Substitutions in a minibinder against NADH dehydrogenase

The target was NADH dehydrogenase.

Target sequence: MGEKAVIVLHSGDMDKVYSALIIGNGALAMGMEASIYFTFWGLMRLKKGELEKGPLSKMNMMGMGRQMIKKRMDKANVASLERLMSDYKELGGKIIACEMTMEIMGITKEELRTEWVDEWGAVGSYIQEARDANITLFI

Starting binder sequence: SRLMYLFRKAINALEDVLDNMDNMSDVELELYDTEALRAAWAAFAQYALELENGSIEASEEEVRERLSAIKELLRELFERVMEREARQ

Structure prediction before any mutation:
């Protein structure tokens, strides 16, 4: 009804997917609308069974080991990506799968978790939402 | 025009990654990949905006050629990055 956050998720890395979903859920919790465009490497995370399968980004790996990050997440009781996605959808968060990326990568709709996808969109859909959005991010 | 500038920037960034990635560290590749993808997204976004506004200053053929070029470079980038990661 009011303010909107529009996130382009280009990365398929675990830390980046976490960031997109945490920010999206945070926006929804504040009463904003939220849209996440899964594009480029990020689209891979919408494939069946693939949401949690991204590696840590190389920048993150440079600064800390994977085991240290898992240990910190366990200690902080951080929700799983599946739980964060479920929360996002339950709160009315919008997921857009990038059709251009599907074409380029040869990914079919059957390969994706279609129950999550609200729109099979392109950059035109992004412009329509983002031009008046209060928050826009490229993650 | 702004659109043609962004097309050129995206094409150059993608070509730079493809031409040089064999000599990049994994961190360098990640950074260059991200910047090339950001440039490609910006170019597509500008195209969508100018198309909506009726303000495209290039011919349909020039635009189509640039869009096709970017899409082909993206396909090549995805293939080569995936091949590199599979070898690791």
């Amino acid at each position: 009804m009011g303010e909107k956050a529009v996130i382009v998720l280009h990365s398929g890395d675990m830390d980046k997917v976490y960031s997109a979903l945490i920010i999206g859920n945070g926006a929804l919790a504040m009463g904003m609308e939220a849209s996440i465009y899964f594009t480029f490497w990020g689209l891979m995370r919408l494939k069946k069974g693939e949401l949690e399968k991204g590696p840590l980004s190389k920048m993150n790996m440079m600064g800390m080991g994977r085991q240290m990050i898992k240990k910190r997440m366990d200690k902080a009781n951080v929700a799983s990506l599946e739980r964060l996605m479920s929360d996002y959808k339950e709160l009315g968060g919008k997921i857009i799968a990038c059709e251009m990326t599907m074409e380029i990568m040869g990914i079919t709709k059957e390969e994706l978790r279609t129950e999550w996808v609200d729109e099979w969109g392109a950059v035109g859909s992004y412009i329509q939402e983002a031009r008046d959005a209060n928050i826009t991010l490229f993650i | 025009s702004r659109l043609m500038y962004l097309f050129r920037k995206a094409i150059n960034a993608l070509e730079d990654v493809l031409d040089n990635m064999d000599n990049m560290s994994d961190v360098e590749l990640e950074l260059y990949d991200t910047e090339a993808l950001r440039a490609a997204w910006a170019a597509f976004a500008q195209y969508a905006l100018e198309l909506e506004n009726g303000s495209i200053e290039a011919s349909e053929e020039e635009v189509r050629e640039r869009l096709s070029a970017i899409k082909e470079l993206l396909r090549e980038l995805f293939e080569r990055v995936m091949e590199r990661e599979a070898r690791q």

All structures and binding outcomes described here were predicted by computer rather than measured.

1. The first variant combined A45L and E52L in binder helix 2. Ala45 had rested against target Ile127, while Glu52 had hydrogen-bonded to target Gln128 and formed a salt bridge with target Arg131. The predicted grip on the target tightened, and the variant became the current lead. Leu45 reached target Val123 and Tyr126, and Leu52 grazed target Ile127. Binder Trp41 gained contact with target Tyr37, while binder Thr34 lost its hydrogen bond to target His10. Added hydrophobic contact may have outweighed the lost polar interactions.

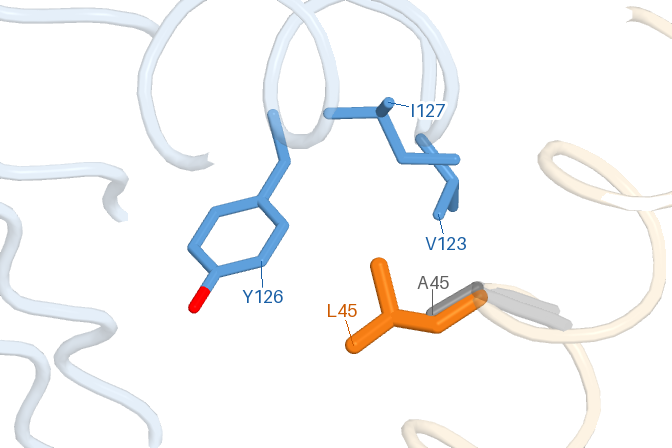
A45L with target Val123, Tyr126 and Ile127, showing the old side chain in gray, the new in orange and target residues in blue. The close-ups each come from a single predicted structure, whose polar contacts are dashed; only those that persist from model to model count as bonds in the text.

2. A42D in helix 2, S55T in a loop and L77Y in helix 3 replaced residues that made no persistent target contact. Following these substitutions, predicted binding was greatly reduced. No reliable bound arrangement emerged, so contacts could not explain the loss.

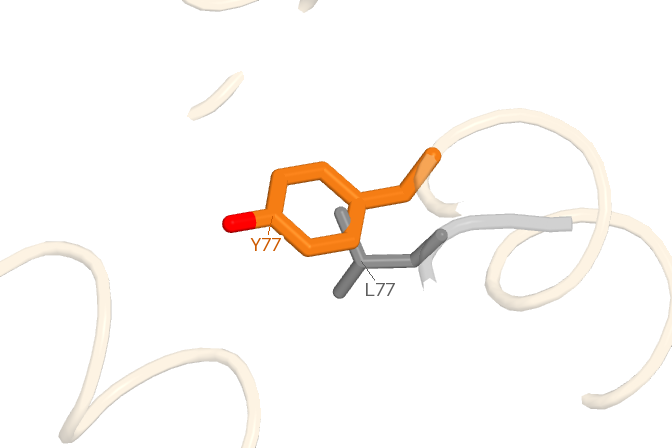
L77Y, with the variant superimposed on the earlier design's pose and no target residue near enough to draw.

3. K71R was paired with L77Y, both in helix 3. Lys71 had lain against target Met100 and Ile104, whereas Leu77 had no regular partner on the target. The effect on predicted binding, judged against the current lead, was a large reduction. The complex could not be modelled with confidence. The bulkier Tyr77, shared with variant 2, was a plausible cause.

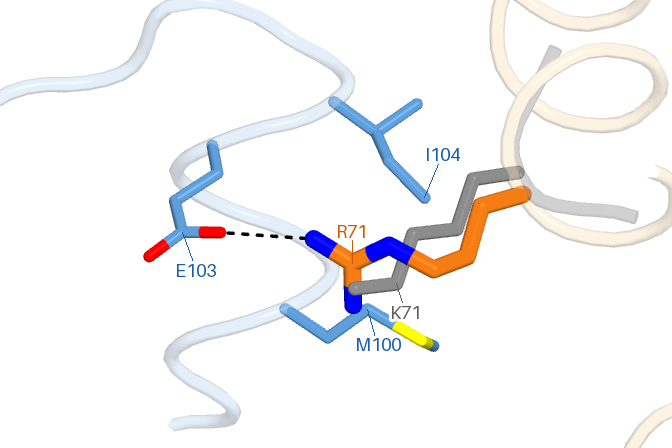
K71R with target Met100, Glu103 and Ile104.

4. This variant introduced L45S, E57R and K71R. Leu45 had touched target Val123 and Tyr126, Lys71 had touched target Met100 and Ile104, and loop residue Glu57 had no lasting contact. The predicted verdict was improved binding, and this variant, retaining Leu52, became the current lead. Arg71 formed a salt bridge with target Glu103 and stayed against Ile104. Binder Ser45 and Leu49 met target Ile127, and binder Thr34 recovered its hydrogen bond, although binder Trp41 left target Tyr37. The new charge pair probably helped, but its contribution was not isolated.

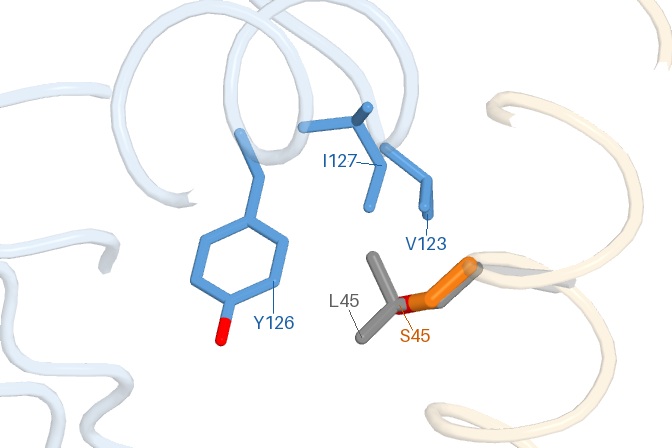
L45S with target Val123, Tyr126 and Ile127.

5. The loop substitution N23E joined A69R and L77Y in helix 3, all at positions without stable target contacts. Carrying these, the binder formed a weaker predicted interaction than the current lead did. Tyr77 only brushed target Trp41, the other new residues stayed clear, and binder Thr34 lost its hydrogen bond to target His10. The tyrosine may have disturbed helix packing while adding little to the interface.

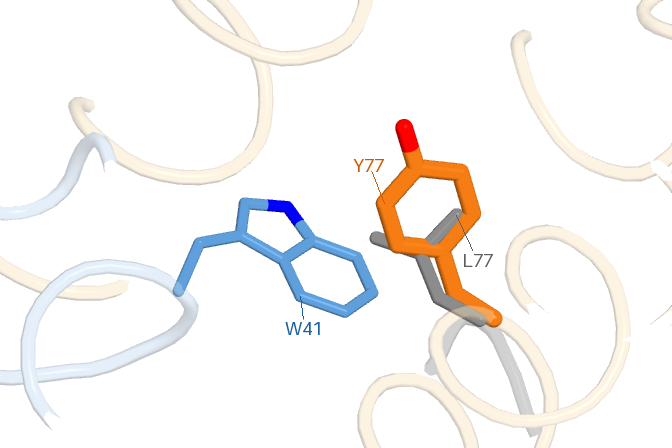
L77Y with target Trp41.

6. D16Y, L31I and R71K altered one position in each helix. Asp16 had no regular target partner, Leu31 had touched target Met59, and Arg71 had paired with target Glu103 beside Ile104. This form was predicted to grip the target less tightly. Lys71 lay against target Met100 and Ile104 without the salt bridge, and neither Tyr16 nor Ile31 held a contact. This supported a role for arginine at position 71, though losing the Met59 contact could also have mattered.

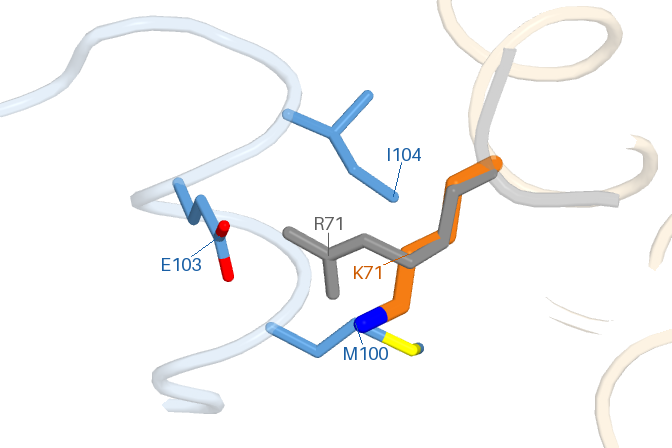
R71K with target Met100, Glu103 and Ile104.

7. L77Y and E79R replaced helix 3 residues that had not consistently touched the target. The modelled grip loosened. Arg79 found no partner, Tyr77 skimmed target Trp41, and the hydrogen bond from binder Thr34 to target His10 disappeared again. Every variant containing L77Y had fared worse, whatever accompanied it, which implicated the tyrosine although it was never tested alone.

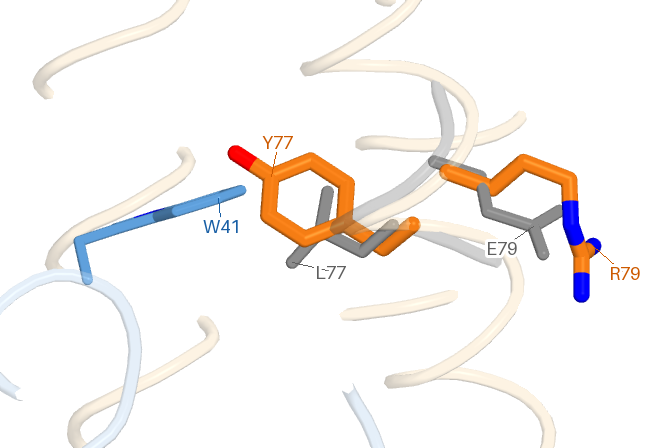
L77Y and E79R with target Trp41.

8. D26Q, T34Y and F44M were made in helix 2. Asp26 had touched target Lys58, Thr34 had hydrogen-bonded to target His10, and Phe44 had covered target Met100 and Val123. Following these substitutions, computed binding was reduced. Gln26 and Met44 kept their predecessors' partners, while Tyr34 lay against target His10 and Phe138 without the hydrogen bond. Losing that bond, or exchanging a rigid ring for flexible methionine, could have been responsible.

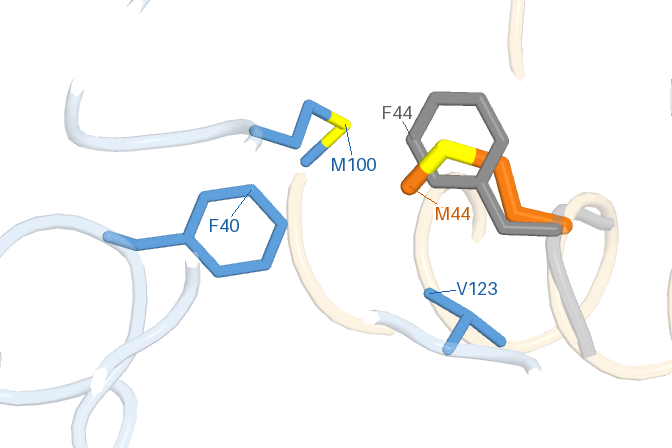
F44M with target Phe40, Met100 and Val123.

9. D26S, L37I and F78L were combined. Asp26 had contacted target Lys58, Leu37 had met target His10 and Phe40, and Phe78 in helix 3 had nestled among target Phe40, Trp41, Ile104 and Met105. Relative to the current lead, the predicted effect was a large reduction in binding. No dependable complex was available to inspect. Shrinking residue 78 and moving the branch point of residue 37 may have undermined the hydrophobic packing around target Phe40.

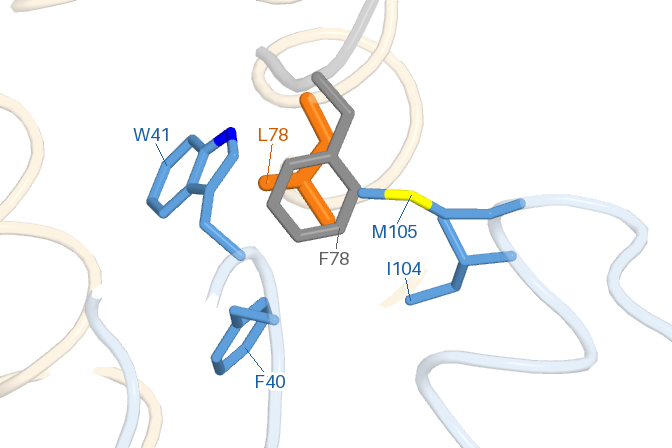
F78L with target Phe40, Trp41, Ile104 and Met105.

10. S55T in a loop and L67S in helix 3 changed residues lacking sustained target contact. Predicted binding held about steady, and the current lead was kept. Neither new residue engaged the target, which probably explained why the pair was tolerated.

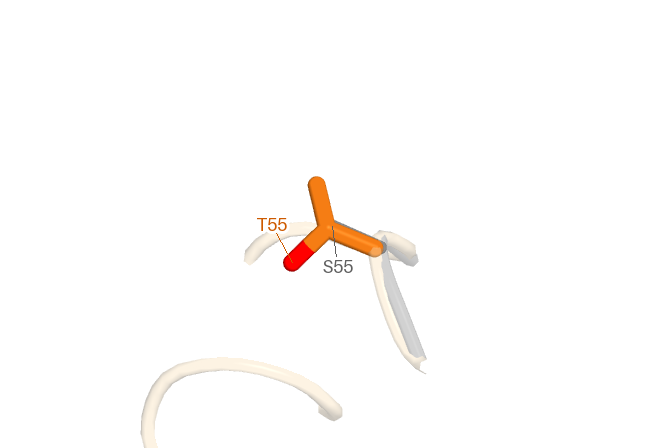
S55T, with no target residue close enough to show.

11. L37Y and L74M replaced leucines that both touched target Phe40, with Leu37 also meeting target His10 and Leu74 target Ile104. With these substitutions, the binder's modelled interaction was far weaker than that of the current lead. Tyr37 additionally reached target Phe138 and hydrogen-bonded to target Thr39, while Met74 added target Met100. However, binder Trp41 left target Phe40, and binder Glu30 and Thr34 lost their respective hydrogen bonds to target Met59 and His10. The larger tyrosine may have made its contacts by displacing its neighbours.

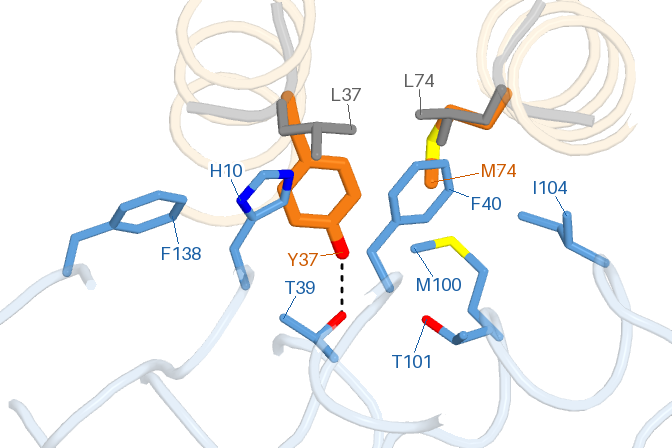
L37Y and L74M with target His10, Thr39, Phe40, Met100, Ile104 and Phe138.

12. L31I was paired with F78Y. Leu31 had touched target Met59, and Phe78 had contacted target Phe40, Trp41, Ile104 and Met105. This form of the binder was expected to hold the target less tightly. Ile31 retained its partner this time, but Tyr78 kept only target Trp41 and Met105. The added hydroxyl probably suited this nonpolar patch poorly, since burying a polar group without a partner is costly.

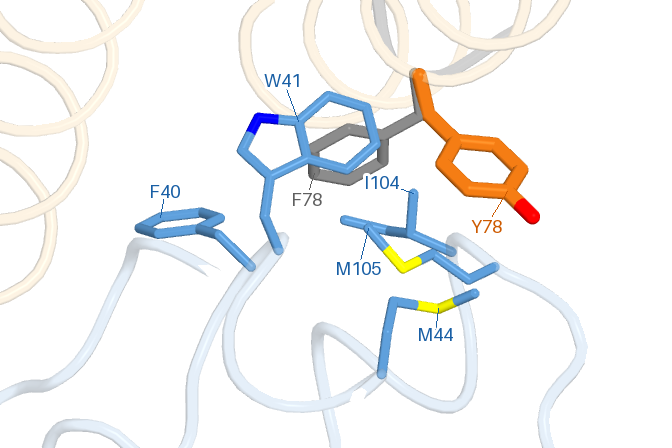
F78Y with target Phe40, Trp41, Met44, Ile104 and Met105.

13. R38Y and A48I were made in helix 2, where Arg38 had leaned on target Phe138 and Ala48 on target Val123. The predicted grip loosened sharply. Both contacts survived, and Ile48 also reached target Gly124 and Ile127. Elsewhere, binder Thr34 lost its hydrogen bond to target His10, binder Leu37 left that histidine, and binder Leu49 left target Ile127. A branched side chain in place of the small alanine may have wedged the helix away.

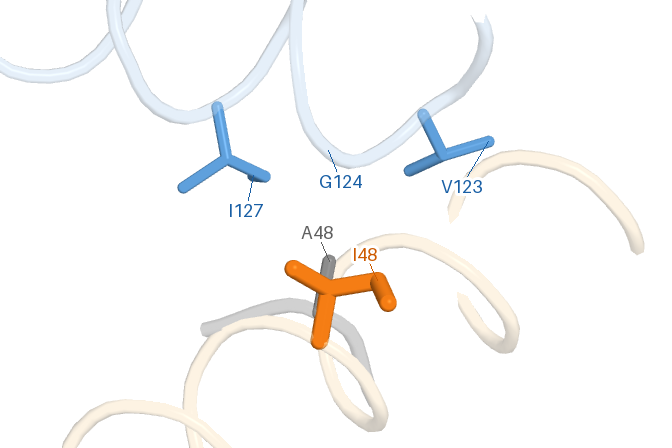
A48I with target Val123, Gly124 and Ile127.

14. A48G and F78L shortened Ala48, which had touched target Val123, and Phe78, which had sat among target Phe40, Trp41, Ile104 and Met105. After these substitutions, computed binding was greatly reduced. The binder could not be placed reliably, as with the other F78L variant. Leucine may have been too small to fill the site, and glycine could also have destabilized helix 2.

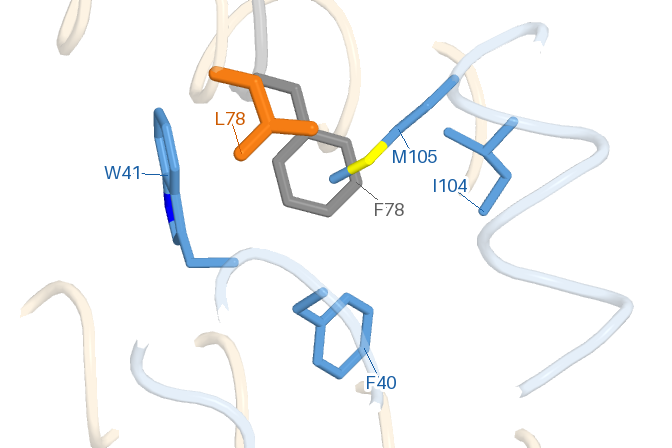
F78L with target Phe40, Trp41, Ile104 and Met105.

15. F44Y, L49V and F78W were introduced together. Phe44 had contacted target Met100 and Val123, Leu49 target Ile127, and Phe78 target Phe40, Trp41, Ile104 and Met105. Compared with the current lead, the effect was a large drop in predicted binding. Each new residue kept the same partners, so the contacts did not explain the result. The enlarged aromatic side chains may simply have fitted less well.

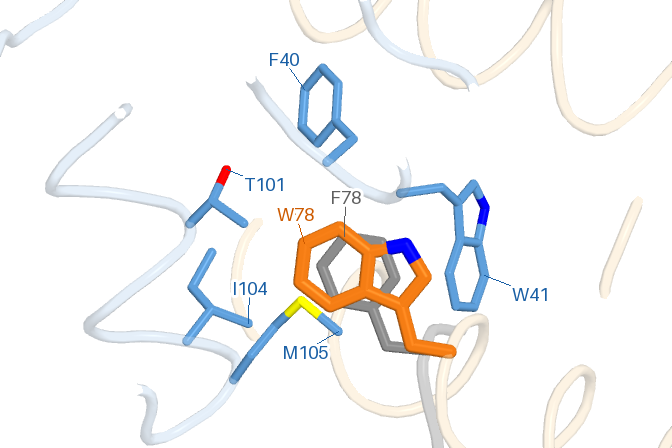
F78W with target Phe40, Trp41, Thr101, Ile104 and Met105.

16. E30R and A48K placed positive charges in helix 2. Glu30 had touched target Ser57 and Lys58 and hydrogen-bonded to the backbone of target Lys58 and Met59, close to the similarly charged target Asp13. Ala48 had touched target Val123. The computed verdict was that binding worsened. Arg30 formed a salt bridge with target Asp13 but gave up the glutamate's contacts, while Lys48 met target Val123 and Gly124. The backbone hydrogen bonds may have been worth more than the charge pair, or lysine may have suited its nonpolar surroundings poorly.

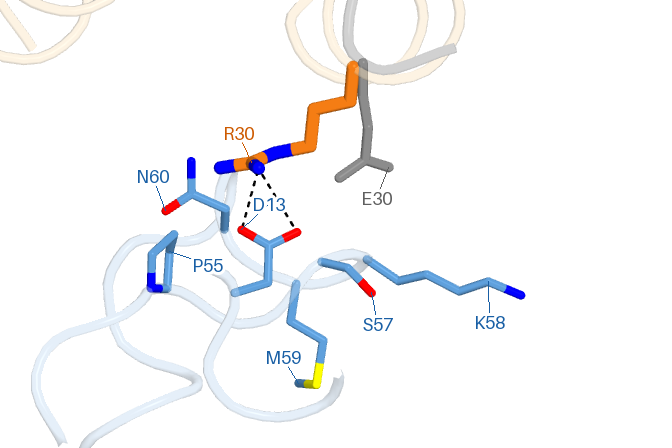
E30R with target Asp13, Ser57, Lys58 and Met59.

17. R38F and R71W exchanged arginines for aromatic residues. Arg38 had touched target Phe138, and Arg71 had engaged target Glu103 and Ile104. Carrying both, the binder had a much weaker predicted interaction than the current lead. Phe38 kept its partner, and Trp71 lay across target Met100, Glu103 and Ile104 with no salt bridge. Binder Trp41 gained target Tyr37, but target His10 lost its hydrogen bond with binder Thr34 and its contact with binder Leu37. Extra aromatic surface apparently could not compensate for these losses.

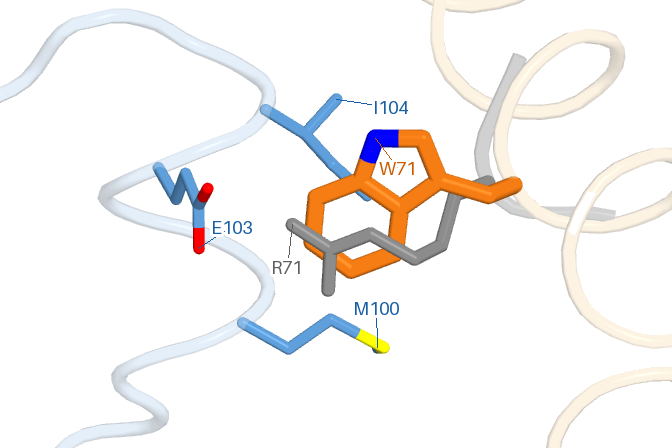
R71W with target Met100, Glu103 and Ile104.

18. D33S accompanied R71H. Asp33 in helix 2 had hydrogen-bonded to target Trp41, and Arg71 had paired with target Glu103 while touching Ile104. This form was modelled as gripping the target far less tightly. Ser33 made no lasting contact, and His71 touched only target Met100. Both side chains were probably too short to reach the former polar partners.

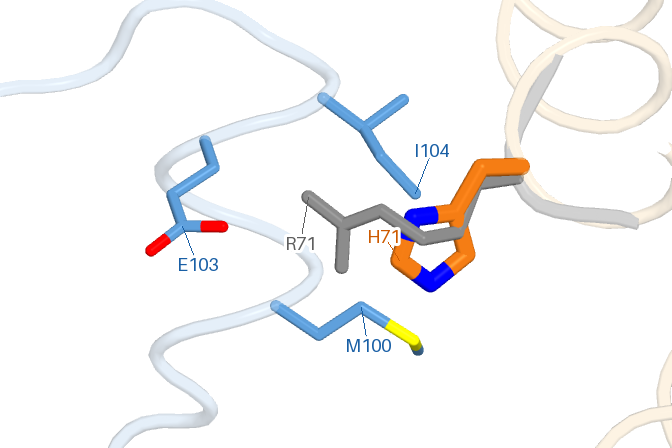
R71H with target Met100, Glu103 and Ile104.

19. T34A, L49R and V81I were combined. Thr34 had hydrogen-bonded to target His10, Leu49 had touched target Ile127, and Val81 in helix 3 had touched target Trp41. The predicted grip loosened. Arg49 and Ile81 kept those partners and binder Leu52 reached target Gln128, but Ala34 only grazed target His10 and Phe138. Removal of the threonine hydroxyl was a likely contributor, consistent with variant 8.

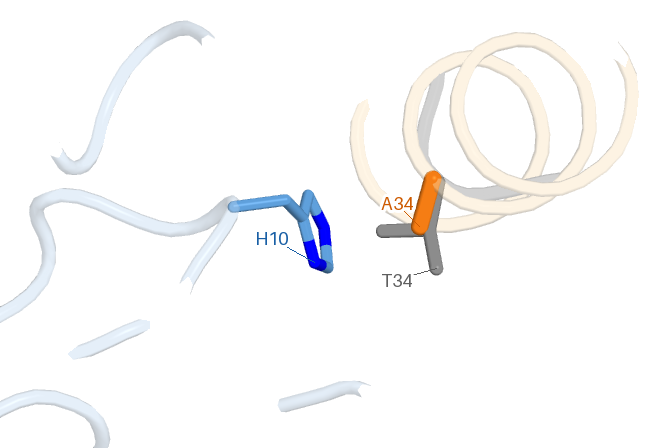
T34A with target His10.

Variant 4 was the best design overall. It differed from the start by A45S, E52L, E57R and K71R, and was predicted to bind far better, with a confidently modelled interface.

Final binder sequence: SRLMYLFRKAINALEDVLDNMDNMSDVELELYDTEALRAAWAAFSQYALELLNGSIRASEEEVRERLSAIRELLRELFERVMEREARQ

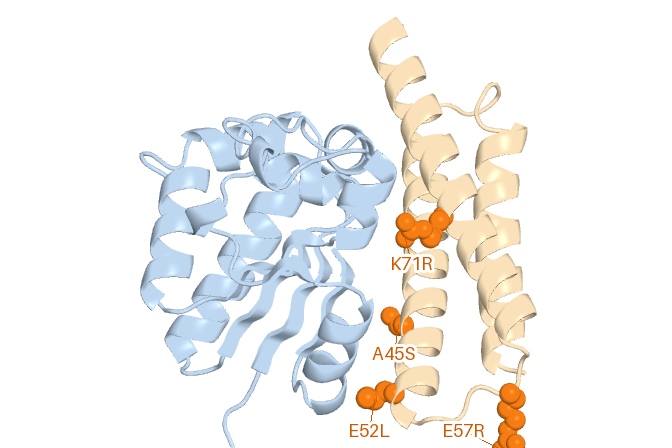
The whole final complex, with the target in pale blue, the binder in pale orange and side chains that differ from the start as orange spheres.

The predictions favored a closely fitted hydrophobic core on binder helices 2 and 3. Binder Trp41, never substituted, lay against target Val8, Thr39, Phe40, Val123, Tyr126 and Phe138. Around it, the preferred binder residues were leucines at 37 and 74 against target Phe40, phenylalanine at 44 over target Met100 and Val123, a small alanine at 48, and phenylalanine at 78 among target Phe40, Trp41, Ile104 and Met105. The favored polar contacts ran from binder Glu30 to the target backbone at Lys58 and Met59, from Asp33 to target Trp41, from Thr34 to target His10, and from Arg71 to target Glu103. Binder position 45 accepted varied side chains, and the salt bridge at 52 appeared dispensable.

Because substitutions always came in groups, preferences at single positions remained inferences. With that limit, the predictions argued against tyrosine at binder position 77, resizing the side chains at 44, 48 or 78, reshaping Leu37, placing aromatic residues at 38 or 71, and giving up the polar interactions at 30, 33, 34 and 71, even where a replacement touched more of the target.